Engineer: The target is a LysR substrate-binding domain-containing protein from Bacillota: MFQRDKKTGLVLTEVGKEILLLARQMMSIESKIFQIANRENNLLGGTVKIGSFPAASTMILSRAIALFKKKYPFVSIELIEGTSNEVKKWVEDRVVDFGIGISPFNGYEFKLLIQDKMVGITTKKHTSSEIINLKTQQDNLVFCKSGQETAISQTLKDYKIYFDKSFIVQNAETVISMVQNHVGMGVISEFVLSSIPHNLKICEIDPLIEMEIGLIAHSFDELTPVATEFVNVIKNYQFE

The starting binder is a nanobody, numbered sequentially rather than by an antibody scheme: EVQLVESGGGLVQAGGSLRLSCVASGITLSGYALAWYRQPPGNERDWVATIFSRFKFYADSVKGRFTVSRDNAKNTLYLQMNSLEPEDTATYYCWDQTNNIWGQGTLVTVSS

Predicted starting complex, target first:
């Protein structure tokens, strides 16, 4: 199931990975059976495991958790945060019941929540109606890891746009700080940017880079009753 | 000092409309999370709506009837309330989530 690696210590074999996935499925099914029995007795409990990225946690999950805990005070909620790509991996590996991620959603069921796009952020004296052309842009570009770089990379590849100077950072706050300190122009999800106070000028970019934010799971029909109820709390939001 | 001041509350008949305003001073509203809450008589405060930039979120109970918006030039948050029902009777508060600051509230009474 494991093998020793001098650089990383113990690692899973391919057989070990397959067995672990099946074991997690068995645990999920067991949990679902107990929750169904408890629901018949009006004693809904258990655990909901959620994967998310920080902006979705701030803008969507914080309120959803508050509403859910008021309705279901005996249900435990486990939230694991990372990049959108890490969330997809946790869903794939059944580490979480479901996640919130950024498109693409290939290989899993998804429920669309929000339409999103990349925007430019700058301190430069440009009008808000100015569109920044990425092909002709000469400033350093500052990007954030949050799964957003997949949409950027695909678009840049499709339009054959290459940059000599770019920074890729972990956190959206770092993008904002670097732009404020005149390191370059930020290119960031509008949704992610909206989760953080700032006073930067927001510009549209060309080419347009669109993406979707949604709930992702192996199968929403396979969710435990409590995970299903949490998904319903989120779905009852009206998004614009 | 940061302050939020609500206005626009009053008495309205069921089916009617009201527009609430929340004027902020001491902050600039752009880039901030802003919300409306309401407290029905004898009950706890309930969430109504939140706005993060252009992204708007509504409680299920007001879905399709209420609209949150803001005018950053006027430092003002709005709540447009349509198709009002007696169950909407409450004191309405605006909340600056970023700074954790509440307004004083404005009373809305919906008569049947």
């Amino acid at each position: 199931m494991f093998q020793r690696d001098k650089k990383t210590g113990l690692v899973l074999t391919e057989v070990g990975k397959e067995i672990l996935l099946l074991a997690r499925q068995m645990m999920s099914i067991e949990s679902k059976i107990f929750q169904i029995a408890n629901r018949e007795n009006n004693l809904l409990g258990g655990t909901v495991k959620i994967g998310s990225f920080p902006a979705a946690s701030t803008m969507i999950l914080s309120r959803a958790i508050a509403l859910f805990k008021k309705k279901y005070p005996f249900v435990s909620i486990e939230l694991i945060e990372g990049t959108s790509n890490e969330v997809k991996k946790w869903v794939e590996d059944r580490v979480v019941d479901f996640g919130i991620g950024i498109s693409p959603f290939n290989g899993y069921e998804f429920k669309l929540l929000i339409q999103d796009k990349m925007v430019g952020i700058t301190t430069k004296k440009h009008t808000s109606s100015e569109i920044i052309n990425l092909k002709t842009q000469q400033d350093n570009l500052v990007f954030c890891k949050s799964g957003q770089e997949t949409a950027i990379s695909q678009t840049l590849k499709d339009y054959k746009i290459y940059f000599d100077k770019s920074f890729i950072v972990q956190n959206a706050e770092t993008v904002i700080s670097m732009v404020q300190n005149h390191v370059g122009m930020g290119v960031i999800s509008e949704f992610v940017l909206s989760s953080i106070p700032h006073n930067l000028k927001i510009c549209e970019i060309d080419p347009l880079i669109e993406m979707e934010i949604g709930l992702i799971a192996h199968s929403f029909d396979e969710l435990t009753p409590v995970a299903t109820e949490f998904v319903n709390v989120i779905k009852n939001y009206q998004f614009e | 000092e940061v302050q939020l001041v609500e206005s626009g509350g009053g008495l309205v008949q069921a089916g009617g409309s009201l527009r609430l305003s929340c004027v902020a001073s001491g902050i600039t509203l752009s880039g901030y999370a802003l919300a409306w809450y309401r407290q029905p008589p004898g009950n706890e405060r309930d969430w109504v709506a939140t706005i993060f930039s252009r992204f708007k979120f509504y409680a299920d109970s007001v879905k399709g009837r209420f609209t949150v918006s803001r005018d950053n030039a006027k430092n003002t948050l709005y709540l447009q309330m349509n198709s009002l029902e007696p169950e909407d009777t409450a004191t309405y508060y605006c909340w600056d989530q970023t700074n954790n600051i509440w307004g004083q509230g404005t009373l809305v009474t919906v008569s049947s």

Where do they meet?

Analyst: The binder's CDR2 loop covers target Met59, Ile114 and Phe191 and reaches the strand at Gln238 to Glu240. In the binder's framework, Trp47 rests against target Arg63, and Asp46 forms a salt bridge with target Lys70. All structures and outcomes here are computed, with no experimental backing.

Engineer: Is this binder improved by Phe52His + Arg54Trp + Phe55Leu?

Analyst: It appears not; predicted binding worsens greatly. Binder Arg54 originally pairs with target Glu190, and both phenylalanines touch target Met59. Losing that charge and nonpolar surface may be costly, but the mutant has no reliable pose to inspect.

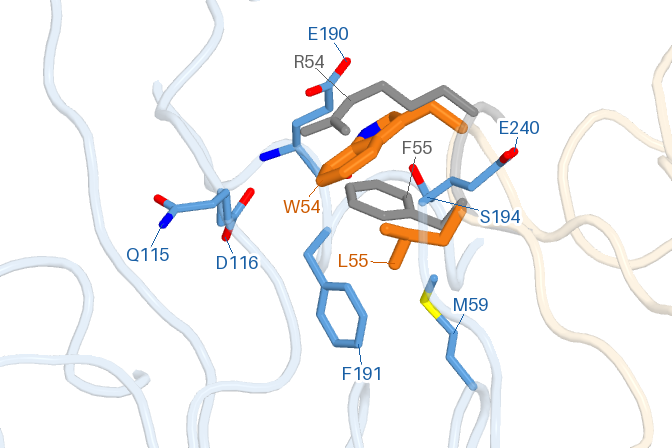
Phe55Leu and Arg54Trp overlaid on the earlier pose near target Glu190 and Phe191, with old side chains gray, new ones orange and target residues blue. The close-ups each come from a single predicted structure, whose polar contacts are dashed; the description keeps to bonds found in a majority of the models.

Engineer: Summarise the binding consequence of Thr50Ser + Tyr58Phe.

Analyst: Enhanced binding is predicted, making this the running best. Binder position 50 has no stable contact either way. Without its hydroxyl, ring 58 goes from lying against target Gln238 and Glu240 to grazing Tyr237 and Gln238. These contacts don't explain the gain.

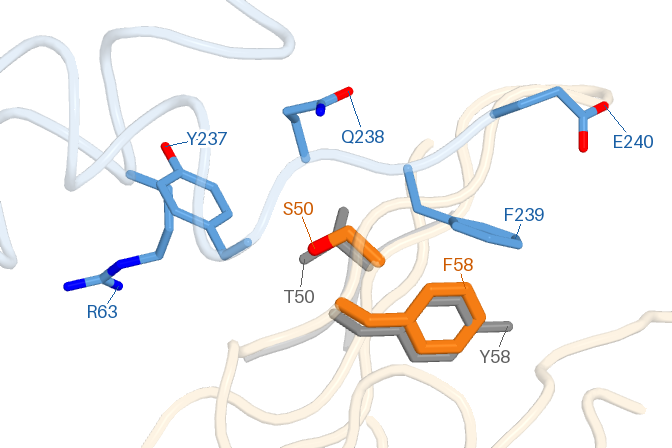
Tyr58Phe and Thr50Ser with target Arg63, Tyr237 and Gln238.

Engineer: Claim: Ser53Tyr + Lys56Asn beats the running best. Agree or disagree?

Analyst: Disagree; it is predicted to bind far worse and cannot be placed with confidence. Binder Ser53 sits against target Ser194, where tyrosine may be too bulky. Binder Lys56 only brushes target Phe239 and Glu240, though its charge could still matter.

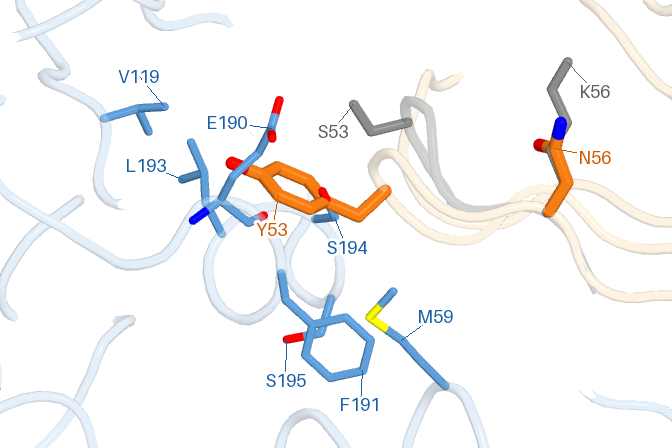
Ser53Tyr and Lys56Asn overlaid on the earlier pose near target Glu190 and Ser194.

Engineer: Is the effect of Phe55Tyr + Phe58Tyr on affinity positive, negative, or null?

Analyst: Negative, in the prediction. Binder Tyr55 keeps the ring's packing and adds hydrogen bonds to target Glu190 and the Phe191 backbone, while binder Tyr58 regains its original contacts. However, binder Arg54 loses its hydrogen bond to the target's Gln115 backbone. The new bonds may not repay the cost of burying a hydroxyl.

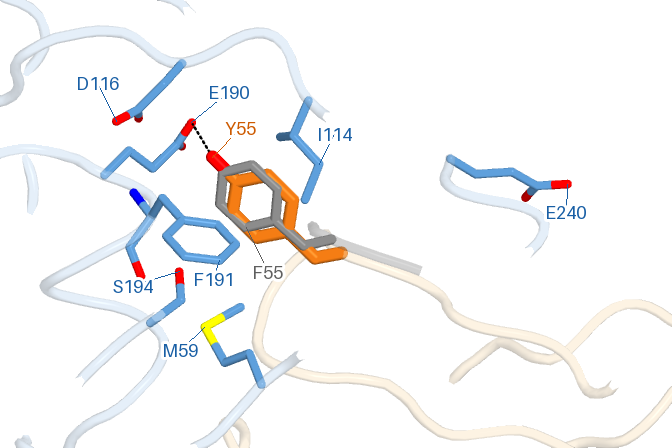
Phe55Tyr among target Ile114, Glu190 and Phe191.

Engineer: Is the Phe52His + Ala59Asn mutant likely to gain or lose affinity?

Analyst: It is expected to lose affinity. Binder His52 still touches target Met59, but a polar ring probably suits that greasy side chain less. Binder position 59 makes no lasting contact before or after. A salt bridge from binder Glu44 to target Lys70 also disappears.

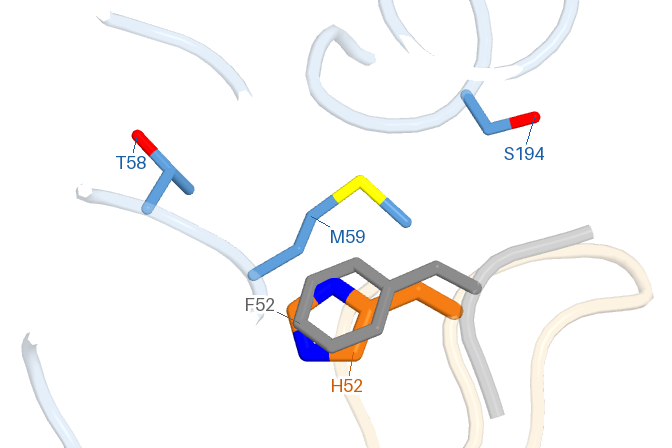
Phe52His beside target Thr58, Met59 and Ser194.

Engineer: What does Ser50Ala + Phe57Ile do to affinity?

Analyst: It raises predicted affinity, and both changes join the running best. Binder residue 57 leaves target Met59, Ile60 and Ile114 for Tyr237 and Phe239, whose rings may suit a compact, branched side chain. Binder Ala50 grazes target Arg63, which gains contact with binder Phe52 but loses its hydrogen bond to binder Tyr37. Neither change can be credited alone.

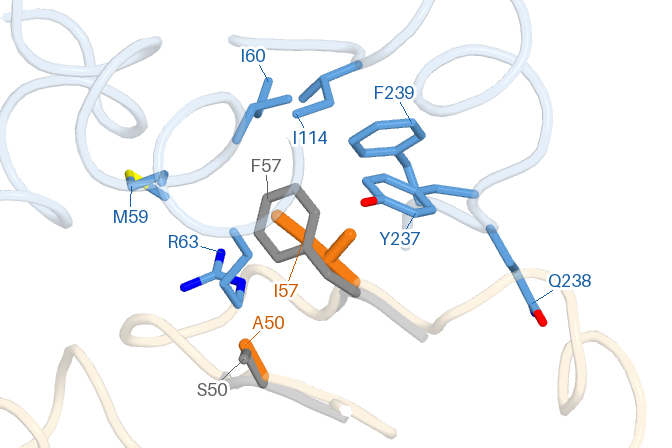
Phe57Ile and Ser50Ala with target Arg63, Tyr237 and Phe239.

Engineer: Is the binder improved by Tyr32Arg + Ala50Thr?

Analyst: It appears not; modelled binding worsens sharply. Binder Tyr32, in CDR1, lies against target Ile196 and Pro197 and hydrogen-bonds to the His198 backbone. Arginine keeps the bond but loses the packing. That seems the likelier cause, since binder Thr50 grazes target Arg63 as alanine does, although CDR2 contacts shift too.

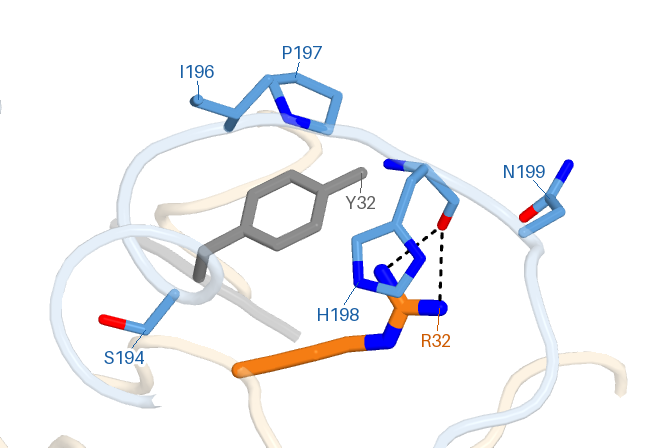
Tyr32Arg beside target Ile196, Pro197 and His198.

Engineer: Summarise the binding consequence of Phe52Trp + Thr98Ser.

Analyst: Reduced binding is predicted. Binder Trp52 keeps target Met59 and trades Arg63 for Phe191 and Ser194, hydrogen-bonding to the latter. Binder Ser53 loses its packing on that serine, so the larger ring may crowd its neighbour. In CDR3, residue 98 only skims target Pro197 either way.

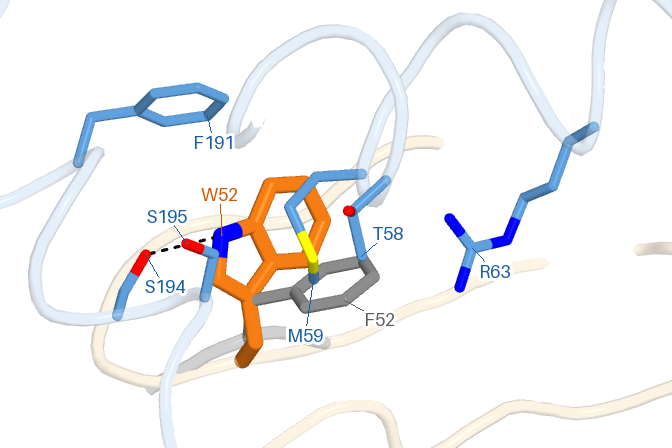
Phe52Trp among target Met59, Phe191 and Ser194.

Engineer: Claim: Phe52Trp + Phe55Trp binds better than the running best. Agree or disagree?

Analyst: Disagree; computed binding is far worse, with no dependable pose. Both binder phenylalanines touch target Met59, and Phe55 also nestles against target Ile114 and Phe191. The paired tryptophans may overfill this shared space.

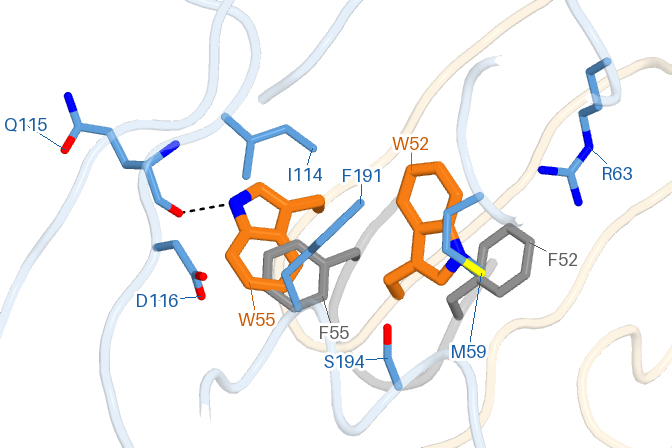
Phe55Trp and Phe52Trp with target Met59, Ile114 and Phe191.

Engineer: Is the effect of Ala50Gln + Phe52Val + Ser53Asn positive, negative, or null?

Analyst: Negative for predicted affinity. Binder Gln50 gains a hydrogen bond to target Arg63, and binder Asn53 gains one to target Ser194. Binder Val52 touches target Met59 and Ser194, whereas phenylalanine touches Met59 and Arg63. The added polar contacts may not compensate for the missing ring.

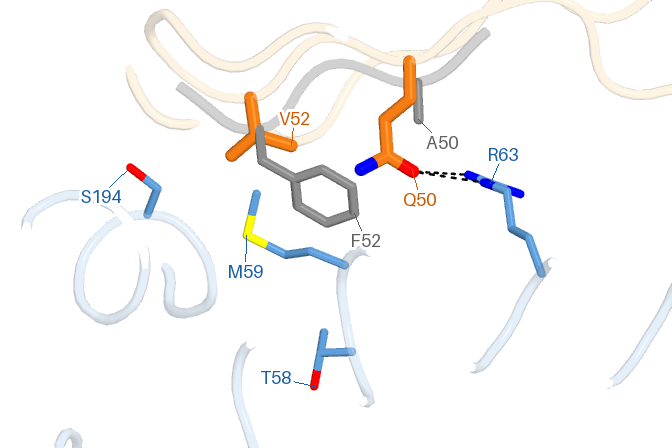
Phe52Val and Ala50Gln with target Met59, Arg63 and Ser194.

Engineer: Assess whether Tyr32Asn + Phe58Asp is likely to gain or lose affinity.

Analyst: A large loss is predicted. In the running best, binder Phe58 packs against target Gln238 and Glu240 and pairs backbone to backbone with Gln238. The mutant docks differently, with neither new residue holding a steady contact. Aspartate may repel target Glu240, while asparagine probably cannot replace tyrosine's broad face against target Pro197.

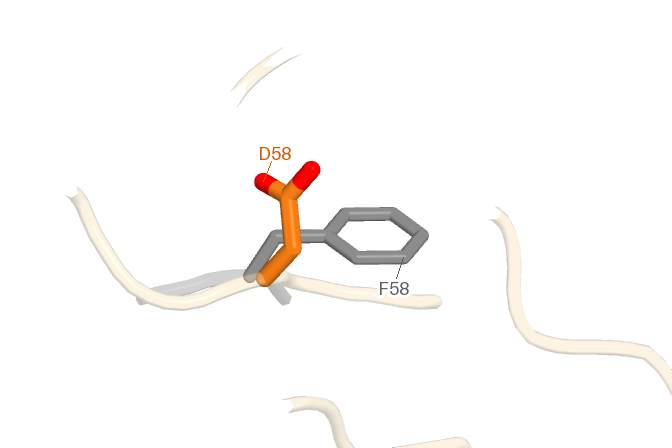
Phe58Asp, with the old binder overlaid on the new pose and no target residue near enough to draw.

Engineer: What does Tyr32Arg + Phe58Tyr do to affinity?

Analyst: It lowers predicted affinity greatly, and no trustworthy pose emerges. Tyrosine at binder position 58 fits against target Gln238 in earlier designs, so suspicion falls on removing ring 32 from target Ile196 and Pro197.

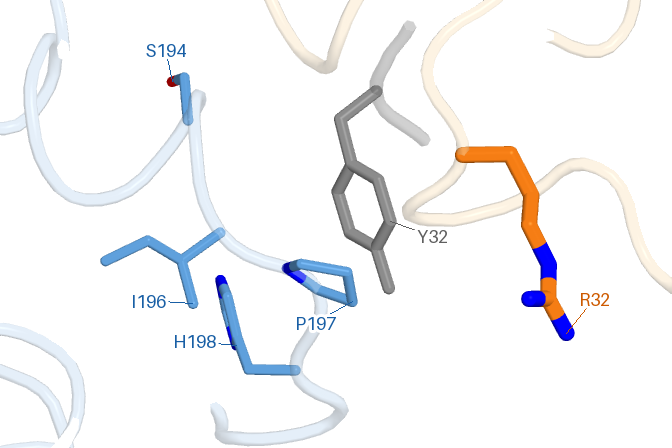
Tyr32Arg overlaid on the earlier pose near target Ile196, Pro197 and His198.

Engineer: Is the binder improved by Ser53Gly + Phe58Tyr + Thr98Ser?

Analyst: It appears so; predicted binding improves, and this becomes the running best. Binder Gly53 eases away from target Ser194, binder Ser98 settles against target Pro197, and ring 58 keeps its contacts. Binder Phe52 now reaches target Phe191, and binder Arg54 regains the target's Gln115 backbone. Glycine may let the loop settle, since the other changes also occur in losing mutants, but nothing isolates it.

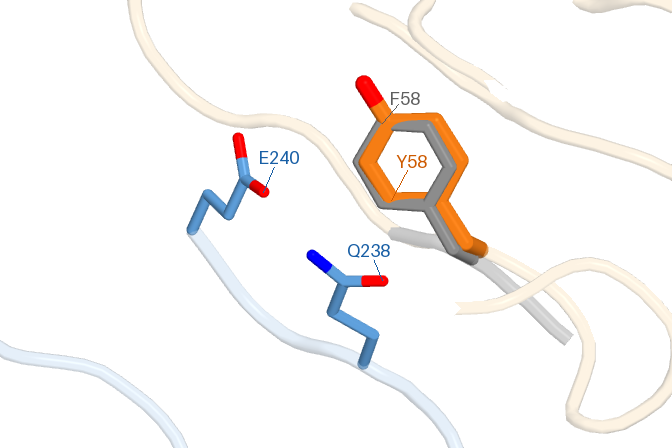
Phe58Tyr beside target Gln238 and Glu240.

Engineer: Summarise the binding consequence of Phe52Ile + Tyr58Phe.

Analyst: Greatly reduced binding is predicted, and the mutant's placement is uncertain. Binder Phe52 spans target Met59, Phe191 and Ser194, which isoleucine may be unable to do. Phenylalanine at binder position 58 features in earlier running bests, making it the weaker suspect.

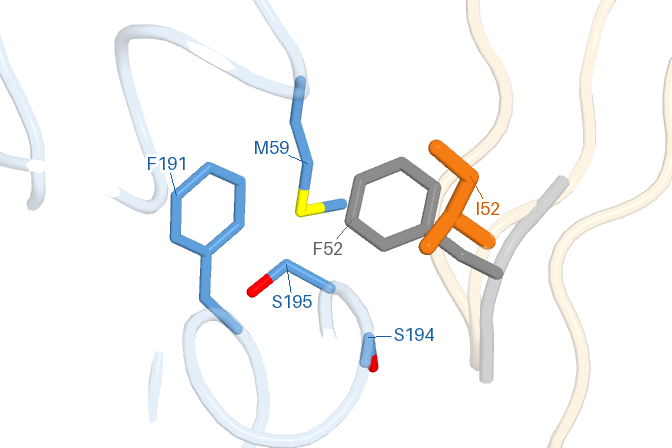
Phe52Ile with target Met59, Phe191 and Ser194.

Engineer: Which design is best overall?

Analyst: The one carrying Thr50Ala + Ser53Gly + Phe57Ile + Thr98Ser, predicted to bind far better than the start: EVQLVESGGGLVQAGGSLRLSCVASGITLSGYALAWYRQPPGNERDWVAAIFGRFKIYADSVKGRFTVSRDNAKNTLYLQMNSLEPEDTATYYCWDQSNNIWGQGTLVTVSS

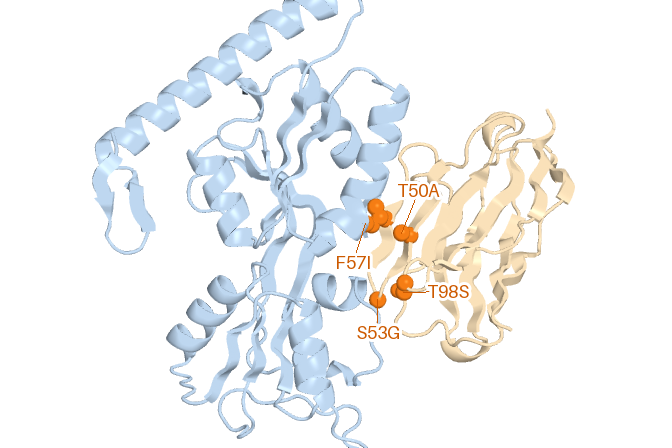
The final complex, with the target pale blue, the binder pale orange and side chains that differ from the start as orange spheres.

Engineer: What does this target want from a binder?

Analyst: The predictions favor phenylalanines at binder positions 52 and 55, together covering target Met59, Ile114 and Phe191, and tyrosine at binder 32 against target Pro197. Binder Arg54 supplies a positive charge for target Glu190. They also favor a branched hydrophobic residue at binder 57, against target Tyr237 and Phe239, and tyrosine or phenylalanine at binder 58, alongside target Gln238. Small residues suit binder positions 50, 53 and 98, while framework Asp46 and Trp47 keep their hold on target Lys70 and Arg63.

The predictions disfavor replacing binder rings 32, 52 or 55, adding bulk at 53, or putting an acid at 58, though every change comes with others, so individual blame is inferred. Extra hydrogen bonds do not assure a gain here, and well-fitted nonpolar surface seems to matter more.